User: The target is a TetR family transcriptional regulator from Turicibacter.

Target sequence: MDKKRQILITARALFNEKGYHQVKMRDISNELGISVGNLTYHYKKKQDIIQAIHQEVYETLNEEHAVETLSDLMNLLRHMIRTLFNEKYYFNDRTIGDELPEFIEEQGRRSIDVKQNVIDGMKKLRENGLLNVDDESIEVVIQFILLSHIGWILDIKELTEEIEDAYINQHLILLKPYLTEAGLKEYEQLKKR

Starting binder sequence: SMEEATELAAKAARYIFDKMSEVAEKNPDDKEVVEAFKVNSEFLLAILKDKDEYLRRQRRLRR

The two are predicted to dock like this:
Amino acid sequence: MDKKRQILITARALFNEKGYHQVKMRDISNELGISVGNLTYHYKKKQDIIQAIHQEVYETLNEEHAVETLSDLMNLLRHMIRTLFNEKYYFNDRTIGDELPEFIEEQGRRSIDVKQNVIDGMKKLRENGLLNVDDESIEVVIQFILLSHIGWILDIKELTEEIEDAYINQHLILLKPYLTEAGLKEYEQLKKR
Amino acid sequence: SMEEATELAAKAARYIFDKMSEVAEKNPDDKEVVEAFKVNSEFLLAILKDKDEYLRRQRRLRR
């Protein structure tokens, strides 16, 4: 594992433990057992570190994820919570926006791309005859899911497979009003009961 | 501005809540759909409370 990656992992852990604003560059260097000078050779400021962390988050969320079935859409949502759960500090620390407004604006723009991936997945399911839903309703239900998942992230203490399954099941049920007869058949298979 | 963005986000979240409430009302006999709406609405409403607190705090800081 290279030094830059070690720094990001360590910094993220400290951000989650103490909050972004409470973590100093010296805390990160001390945890790693390196000098502050060695740390700043790689990342000059704390904000460069959080920017690098969220560049990786964005790249991970934008990995190609083909959606052809309800199961595929649920796997996309599972990928999202698995990725974002590691970033609880970002959703929990309201002061980040006050200190780093340009960073927050950039994450806002990036979130549009991530939302569009889910919307495209819904549109593909409609194209495949699994959903009967108009564009406005797609926007509404996807935005509802994306807003509520922040609450899920903040409420969960440990992301277990059982918790992931509960999260997925809740969001699968929110799509039920829009399922065609073919979509309902797959829905019932996914529920396994 | 951050305050303006927060106010717009809060307004959008209220709109989304209202529209999904209508969906739940159209499916009153489907217990699972009603429960899924309620569970996820509580998380959304918590986000709204947080944004409202932020906006009140910012107004106090400016006087």

Model: All structures and outcomes here are computed predictions, and none comes from an experiment.

User: What does Ile16Phe do? In the binder's first helix, Ile16 rests against the target's Val140, Gln143 and Phe144.

Model: Predicted affinity is lower, so Ile16 stays. The ring reaches the target's Leu147 but leaves Phe144, and the binder's Tyr15 loses its hydrogen bond to Glu136. Phenylalanine may be too bulky here.

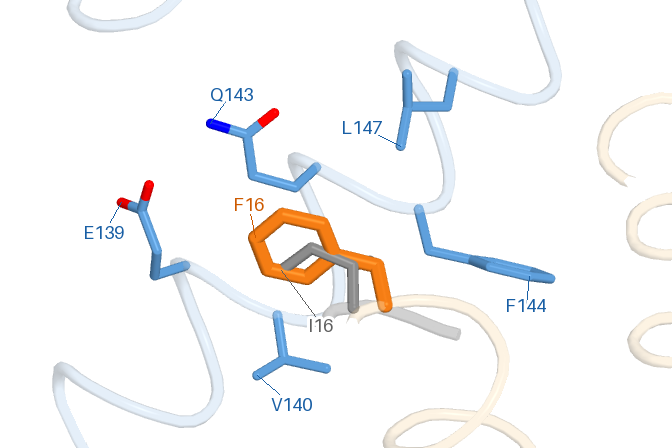
Ile16Phe near Val140, Gln143, Phe144 and Leu147, with the old side chain gray, the new one orange and target residues blue. Dashes in these pictures mark polar contacts in a single prediction; the text follows the consensus of the predictions, so the two can differ.

User: And Ile16Val, at the same spot?

Model: The modelled interface improves, making this design the running best. Valine keeps the target's Gln143 and Phe144 while giving up Val140. A smaller hydrophobic side chain probably lets the helix settle more comfortably.

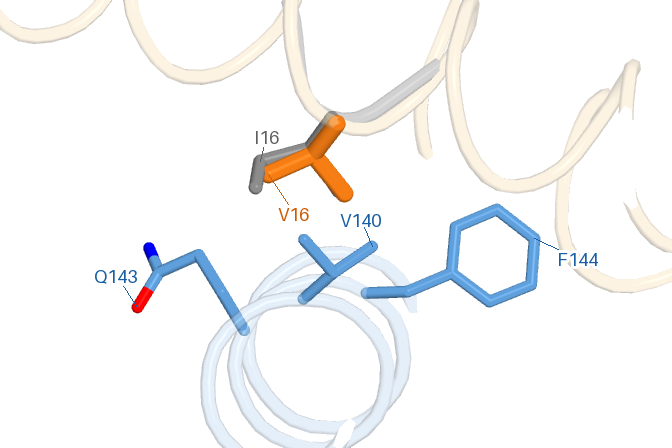
Ile16Val beside the target's Val140, Gln143 and Phe144.

User: What about Asp30Gln with Asp50Trp? Asp30, in the binder's loop, forms a salt bridge with the target's Lys176, and Asp50, in the second helix, forms one with Arg94.

Model: The pair is computed to be strongly unfavorable and is dropped. No reliable binding arrangement emerges. Losing both charges could be responsible, as could tryptophan's bulk, but the mutations cannot be judged separately.

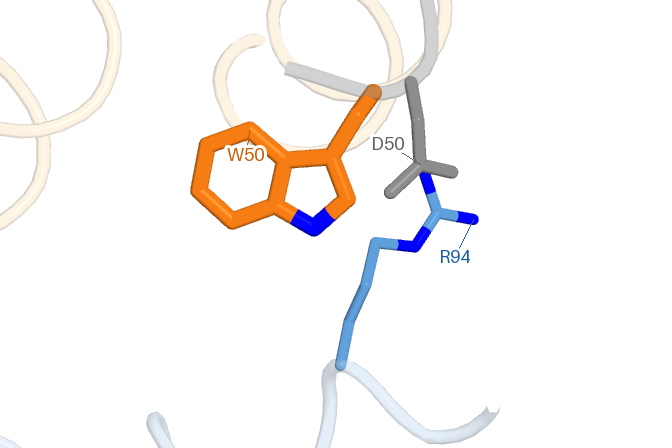
Asp50Trp by the target's Arg94, with the variant superimposed on the earlier design's pose.

User: Suppose Ser41Ala comes with Asp50Gln. Ser41, in the second helix, only grazes the target's Phe144, while Asp50 pairs with Arg94.

Model: The predicted effect is positive, and both mutations enter the running best. Ala41 sits against Phe144, and Gln50 trades the salt bridge for a hydrogen bond to the target's Phe91 backbone. The binder's Met2 and Thr6 now engage Arg94, and its Ile47 reaches Gly151. Better nonpolar packing, the new hydrogen bonds or both could explain the gain.

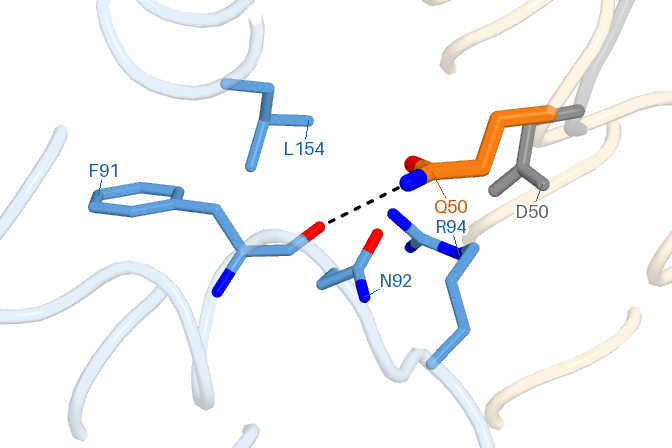
Asp50Gln among the target's Phe91, Asn92, Arg94 and Leu154.

User: How do Phe43Val and Leu44Met fare together? In the second helix, Phe43 covers the target's Ser148, Gly151, Trp152 and Asp155, and Leu44 touches Phe144 and Leu147.

Model: Predicted affinity is much lower, so neither is kept. Met44 retains leucine's partners, but Val43 falls short of Asp155. The binder also loses Asn40's hydrogen bond to His171 and Ala41's contact with Phe144. Removing the ring plausibly leaves a gap, though methionine may share the blame.

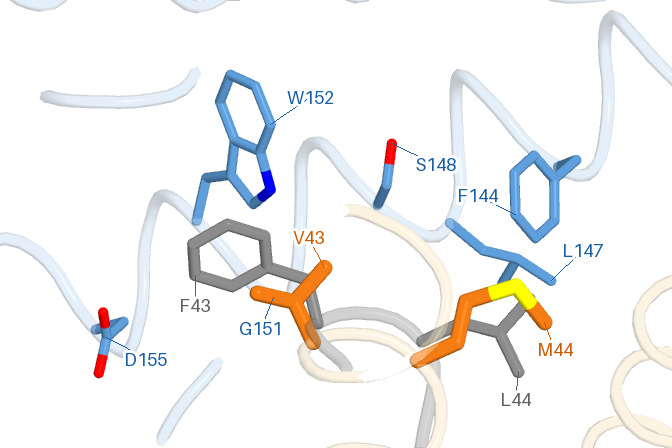
Phe43Val and Leu44Met facing the target's Phe144, Leu147, Ser148, Gly151, Trp152 and Asp155.

User: Ala46, in the same helix, has no consistent contact with the target. What happens with Ala46Ile?

Model: It is expected to help, and joins the running best. Isoleucine reaches the target's Gly151, Leu154 and Asp155, probably covering surface that alanine is too short to bury. The binder's Asn40 gains a backbone hydrogen bond to Ser148, although its Glu32 moves off Ile173.

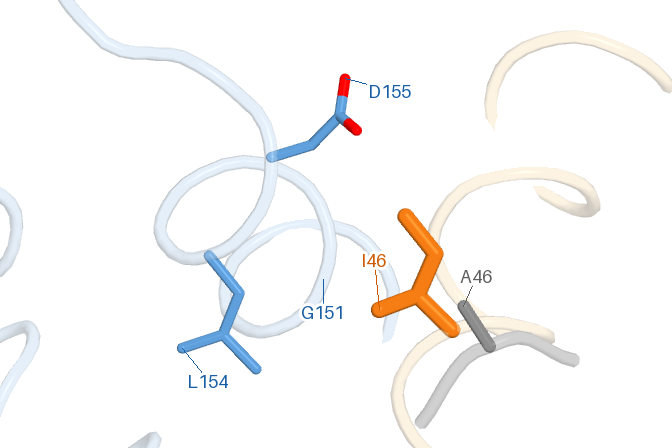
Ala46Ile next to the target's Gly151, Leu154 and Asp155.

User: And Gln58Lys? Near the end of the second helix, Gln58 just brushes the target's Asp98.

Model: Predicted affinity is essentially unchanged, so Gln58 remains. Lysine does form a salt bridge with Asp98, but at the rim of an interface, competition from water may cancel the benefit.

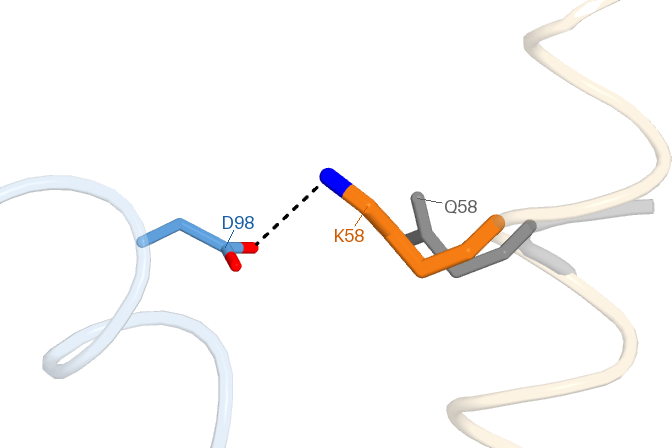
Gln58Lys near the target's Asp98.

User: What does Ala41Pro do, where alanine now meets the target's Phe144?

Model: The modelled interface deteriorates sharply, and alanine stays. Proline makes no lasting contact, and the binder's Met2 and Thr6 lose Gly97 and Arg94, respectively, despite gains for its Lys19 and Glu32. Lacking a backbone amide hydrogen, proline probably distorts the helix and shifts the binder.

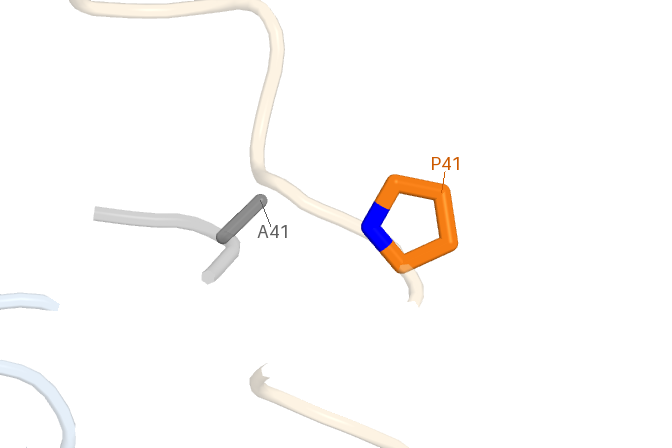
Ala41Pro, with the old binder superimposed on the new pose and no target residue near enough to draw.

User: Phe37, in the second helix, also leans on the target's Phe144. What about Phe37Val?

Model: The predicted effect is about neutral, and the running best keeps Phe37. Valine touches the target's Leu174 instead, while the binder loses Val23's contact with Pro177 and Asn40's backbone bond to Ser148. The new hydrophobic contact may offset those losses.

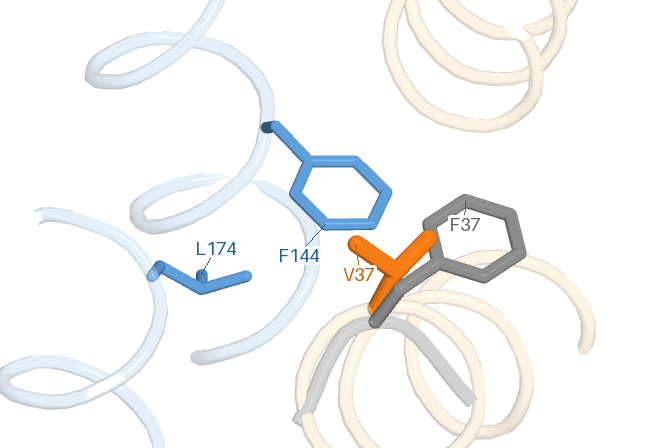
Phe37Val with the target's Phe144 and Leu174.

User: How does Phe43Met compare? In the running best, Phe43 touches the target's Ser148, Gly151, Trp152, Asp155 and Tyr167.

Model: This mutation is computed to be unfavorable and is set aside. Methionine holds those partners except Tyr167. The binder's Ile46 loses Gly151 and its Ala36 loses Gln170, though Glu32 and Val39 gain contacts. A broad, rigid ring seems to fill this site better than a flexible chain.

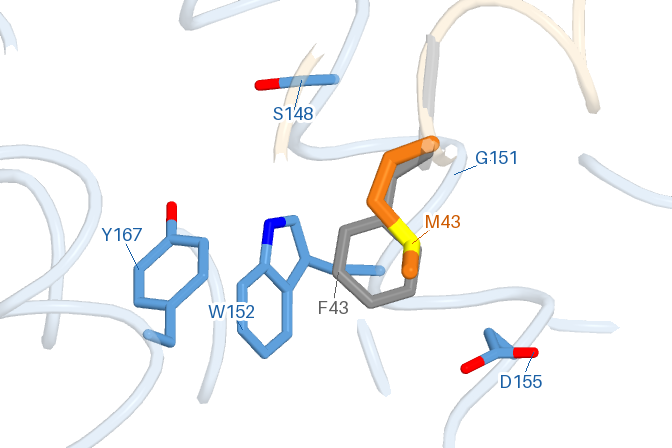
Phe43Met against the target's Ser148, Gly151, Trp152, Asp155 and Tyr167.

User: And Lys19Arg, where the first helix lies against the target's Val140?

Model: It is expected neither to help nor to hurt, so lysine stays. Arginine keeps Val140 and adds a salt bridge to the target's Glu136, while the binder's Met2 reaches Asp98. As at position 58, the new charge pair may be too exposed to matter.

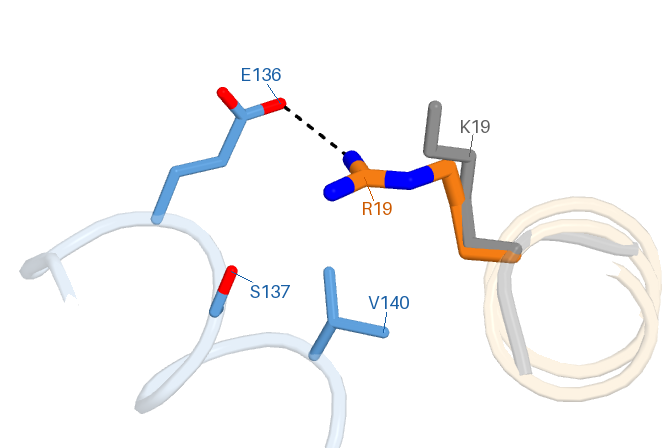
Lys19Arg beside the target's Glu136, Ser137 and Val140.

User: What about Asn40Ser? Midway along the second helix, Asn40 touches the target's Phe144, Ser148 and Leu174, and hydrogen bonds to Ser148 and His171.

Model: The predicted effect is negative, and Asn40 is retained. Serine keeps Phe144 and the backbone bond to Ser148, and finds a hydrogen bond to the target's Gln170. It loses Leu174 and the side-chain bonds to Ser148 and His171, probably because it is too short to bridge them.

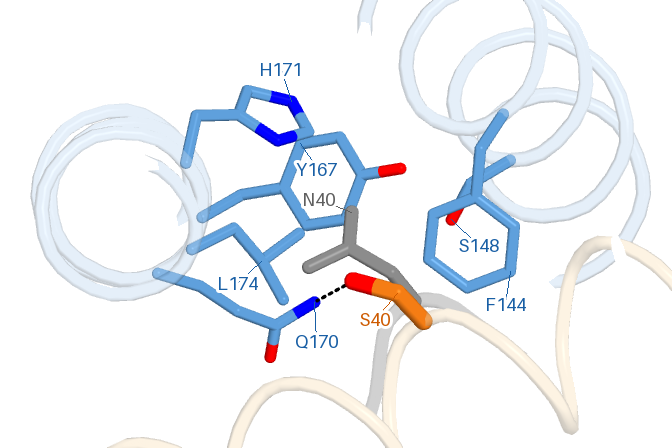
Asn40Ser among the target's Phe144, Ser148, Gln170, His171 and Leu174.

User: Glu32, early in the second helix, forms a salt bridge with the target's Lys191. What does Glu32Arg do?

Model: Predicted affinity is far lower, and the mutation is discarded. The binder has no dependable placement on the target. Reversing the charge likely turns attraction into repulsion near the target's Lys191 and Lys176.

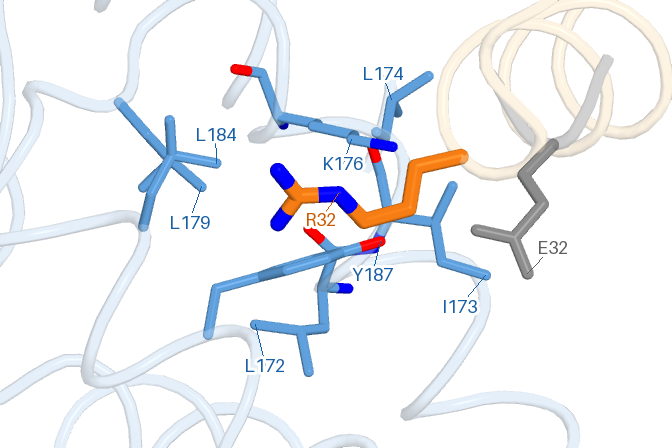
Glu32Arg near the target's Ile173, Lys176 and Tyr187, with the variant superimposed on the earlier design's pose.

User: And Ala36His? One helical turn along, Ala36 nestles among the target's Gln170, Ile173 and Leu174.

Model: It is expected to hurt badly, so Ala36 stays. The prediction settles on no trustworthy complex from which to read contacts. A polar ring probably cannot fit where a methyl group sits so snugly.

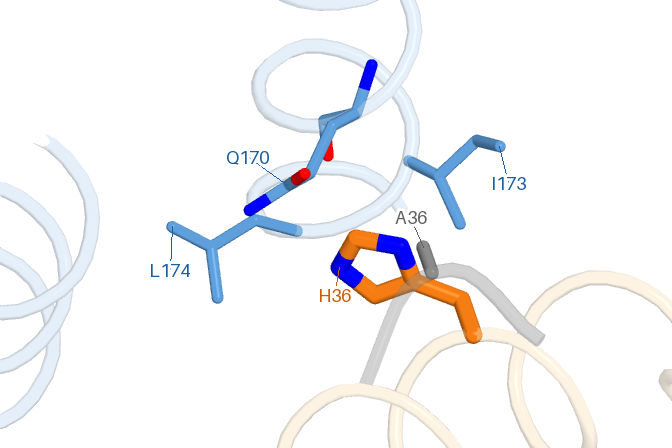
Ala36His by the target's Gln170, Ile173 and Leu174.

User: What happens with Gln50Asp, restoring the starting residue? Gln50 hydrogen bonds to the target's Phe91 backbone and lies against Arg94.

Model: The modelled interface deteriorates, and Gln50 is kept. Aspartate regains the Arg94 salt bridge and touches the target's Leu154, but the Phe91 bond disappears, as does the bond from the binder's Thr6 to Arg94. Glutamine therefore appears to contribute in its own right, perhaps because its amide can donate a hydrogen bond. Ala41's share of the earlier gain remains unknown.

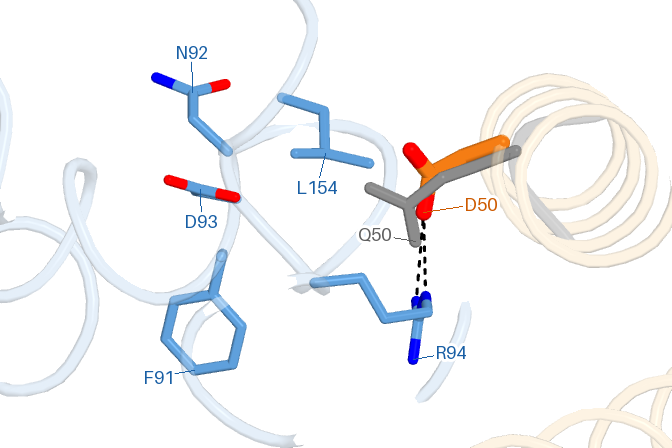
Gln50Asp among the target's Phe91, Asn92, Asp93, Arg94 and Leu154.

User: Which design is best overall?

Model: The one carrying Ile16Val, Ser41Ala, Ala46Ile and Asp50Gln. Its predicted affinity is much higher than the starting design's, and its interface is modelled with confidence.

Final sequence: SMEEATELAAKAARYVFDKMSEVAEKNPDDKEVVEAFKVNAEFLLIILKQKDEYLRRQRRLRR

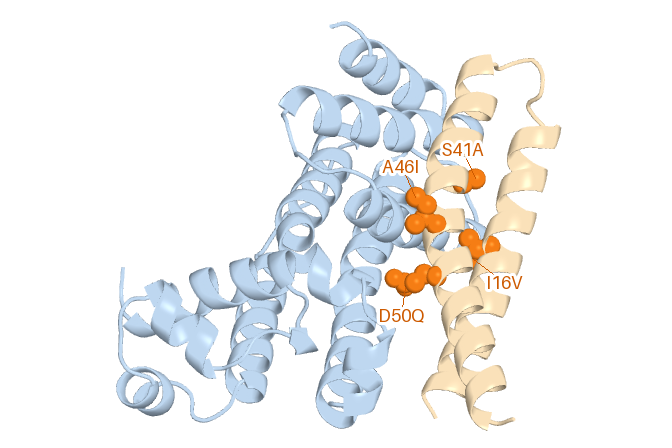
The whole final complex, with the target pale blue, the binder pale orange and side chains that differ from the start as orange spheres.

User: So what does this target want from a binder?

Model: The predictions favor closely fitted hydrophobic packing along the target helix running from Val140 to Asp155. On the binder, that means a compact valine at 16, an aromatic ring at 43 and a larger nonpolar residue such as isoleucine at 46. Met20, Ala41, Leu44 and Ile47 complete that surface, though their individual contributions are not established, and position 37 accepts valine as well as phenylalanine.

Among polar residues, the predictions favor Asn40 for the target's Ser148 and His171, Gln50 for its Phe91 backbone, and an acidic residue at 32 facing Lys191. Extra salt bridges from binder positions 19 and 58 bring no clear computed benefit. They argue against bulk at 16 or 36, smaller side chains at 40 or 43, proline at 41, positive charge at 32, and combining Asp30Gln with Asp50Trp.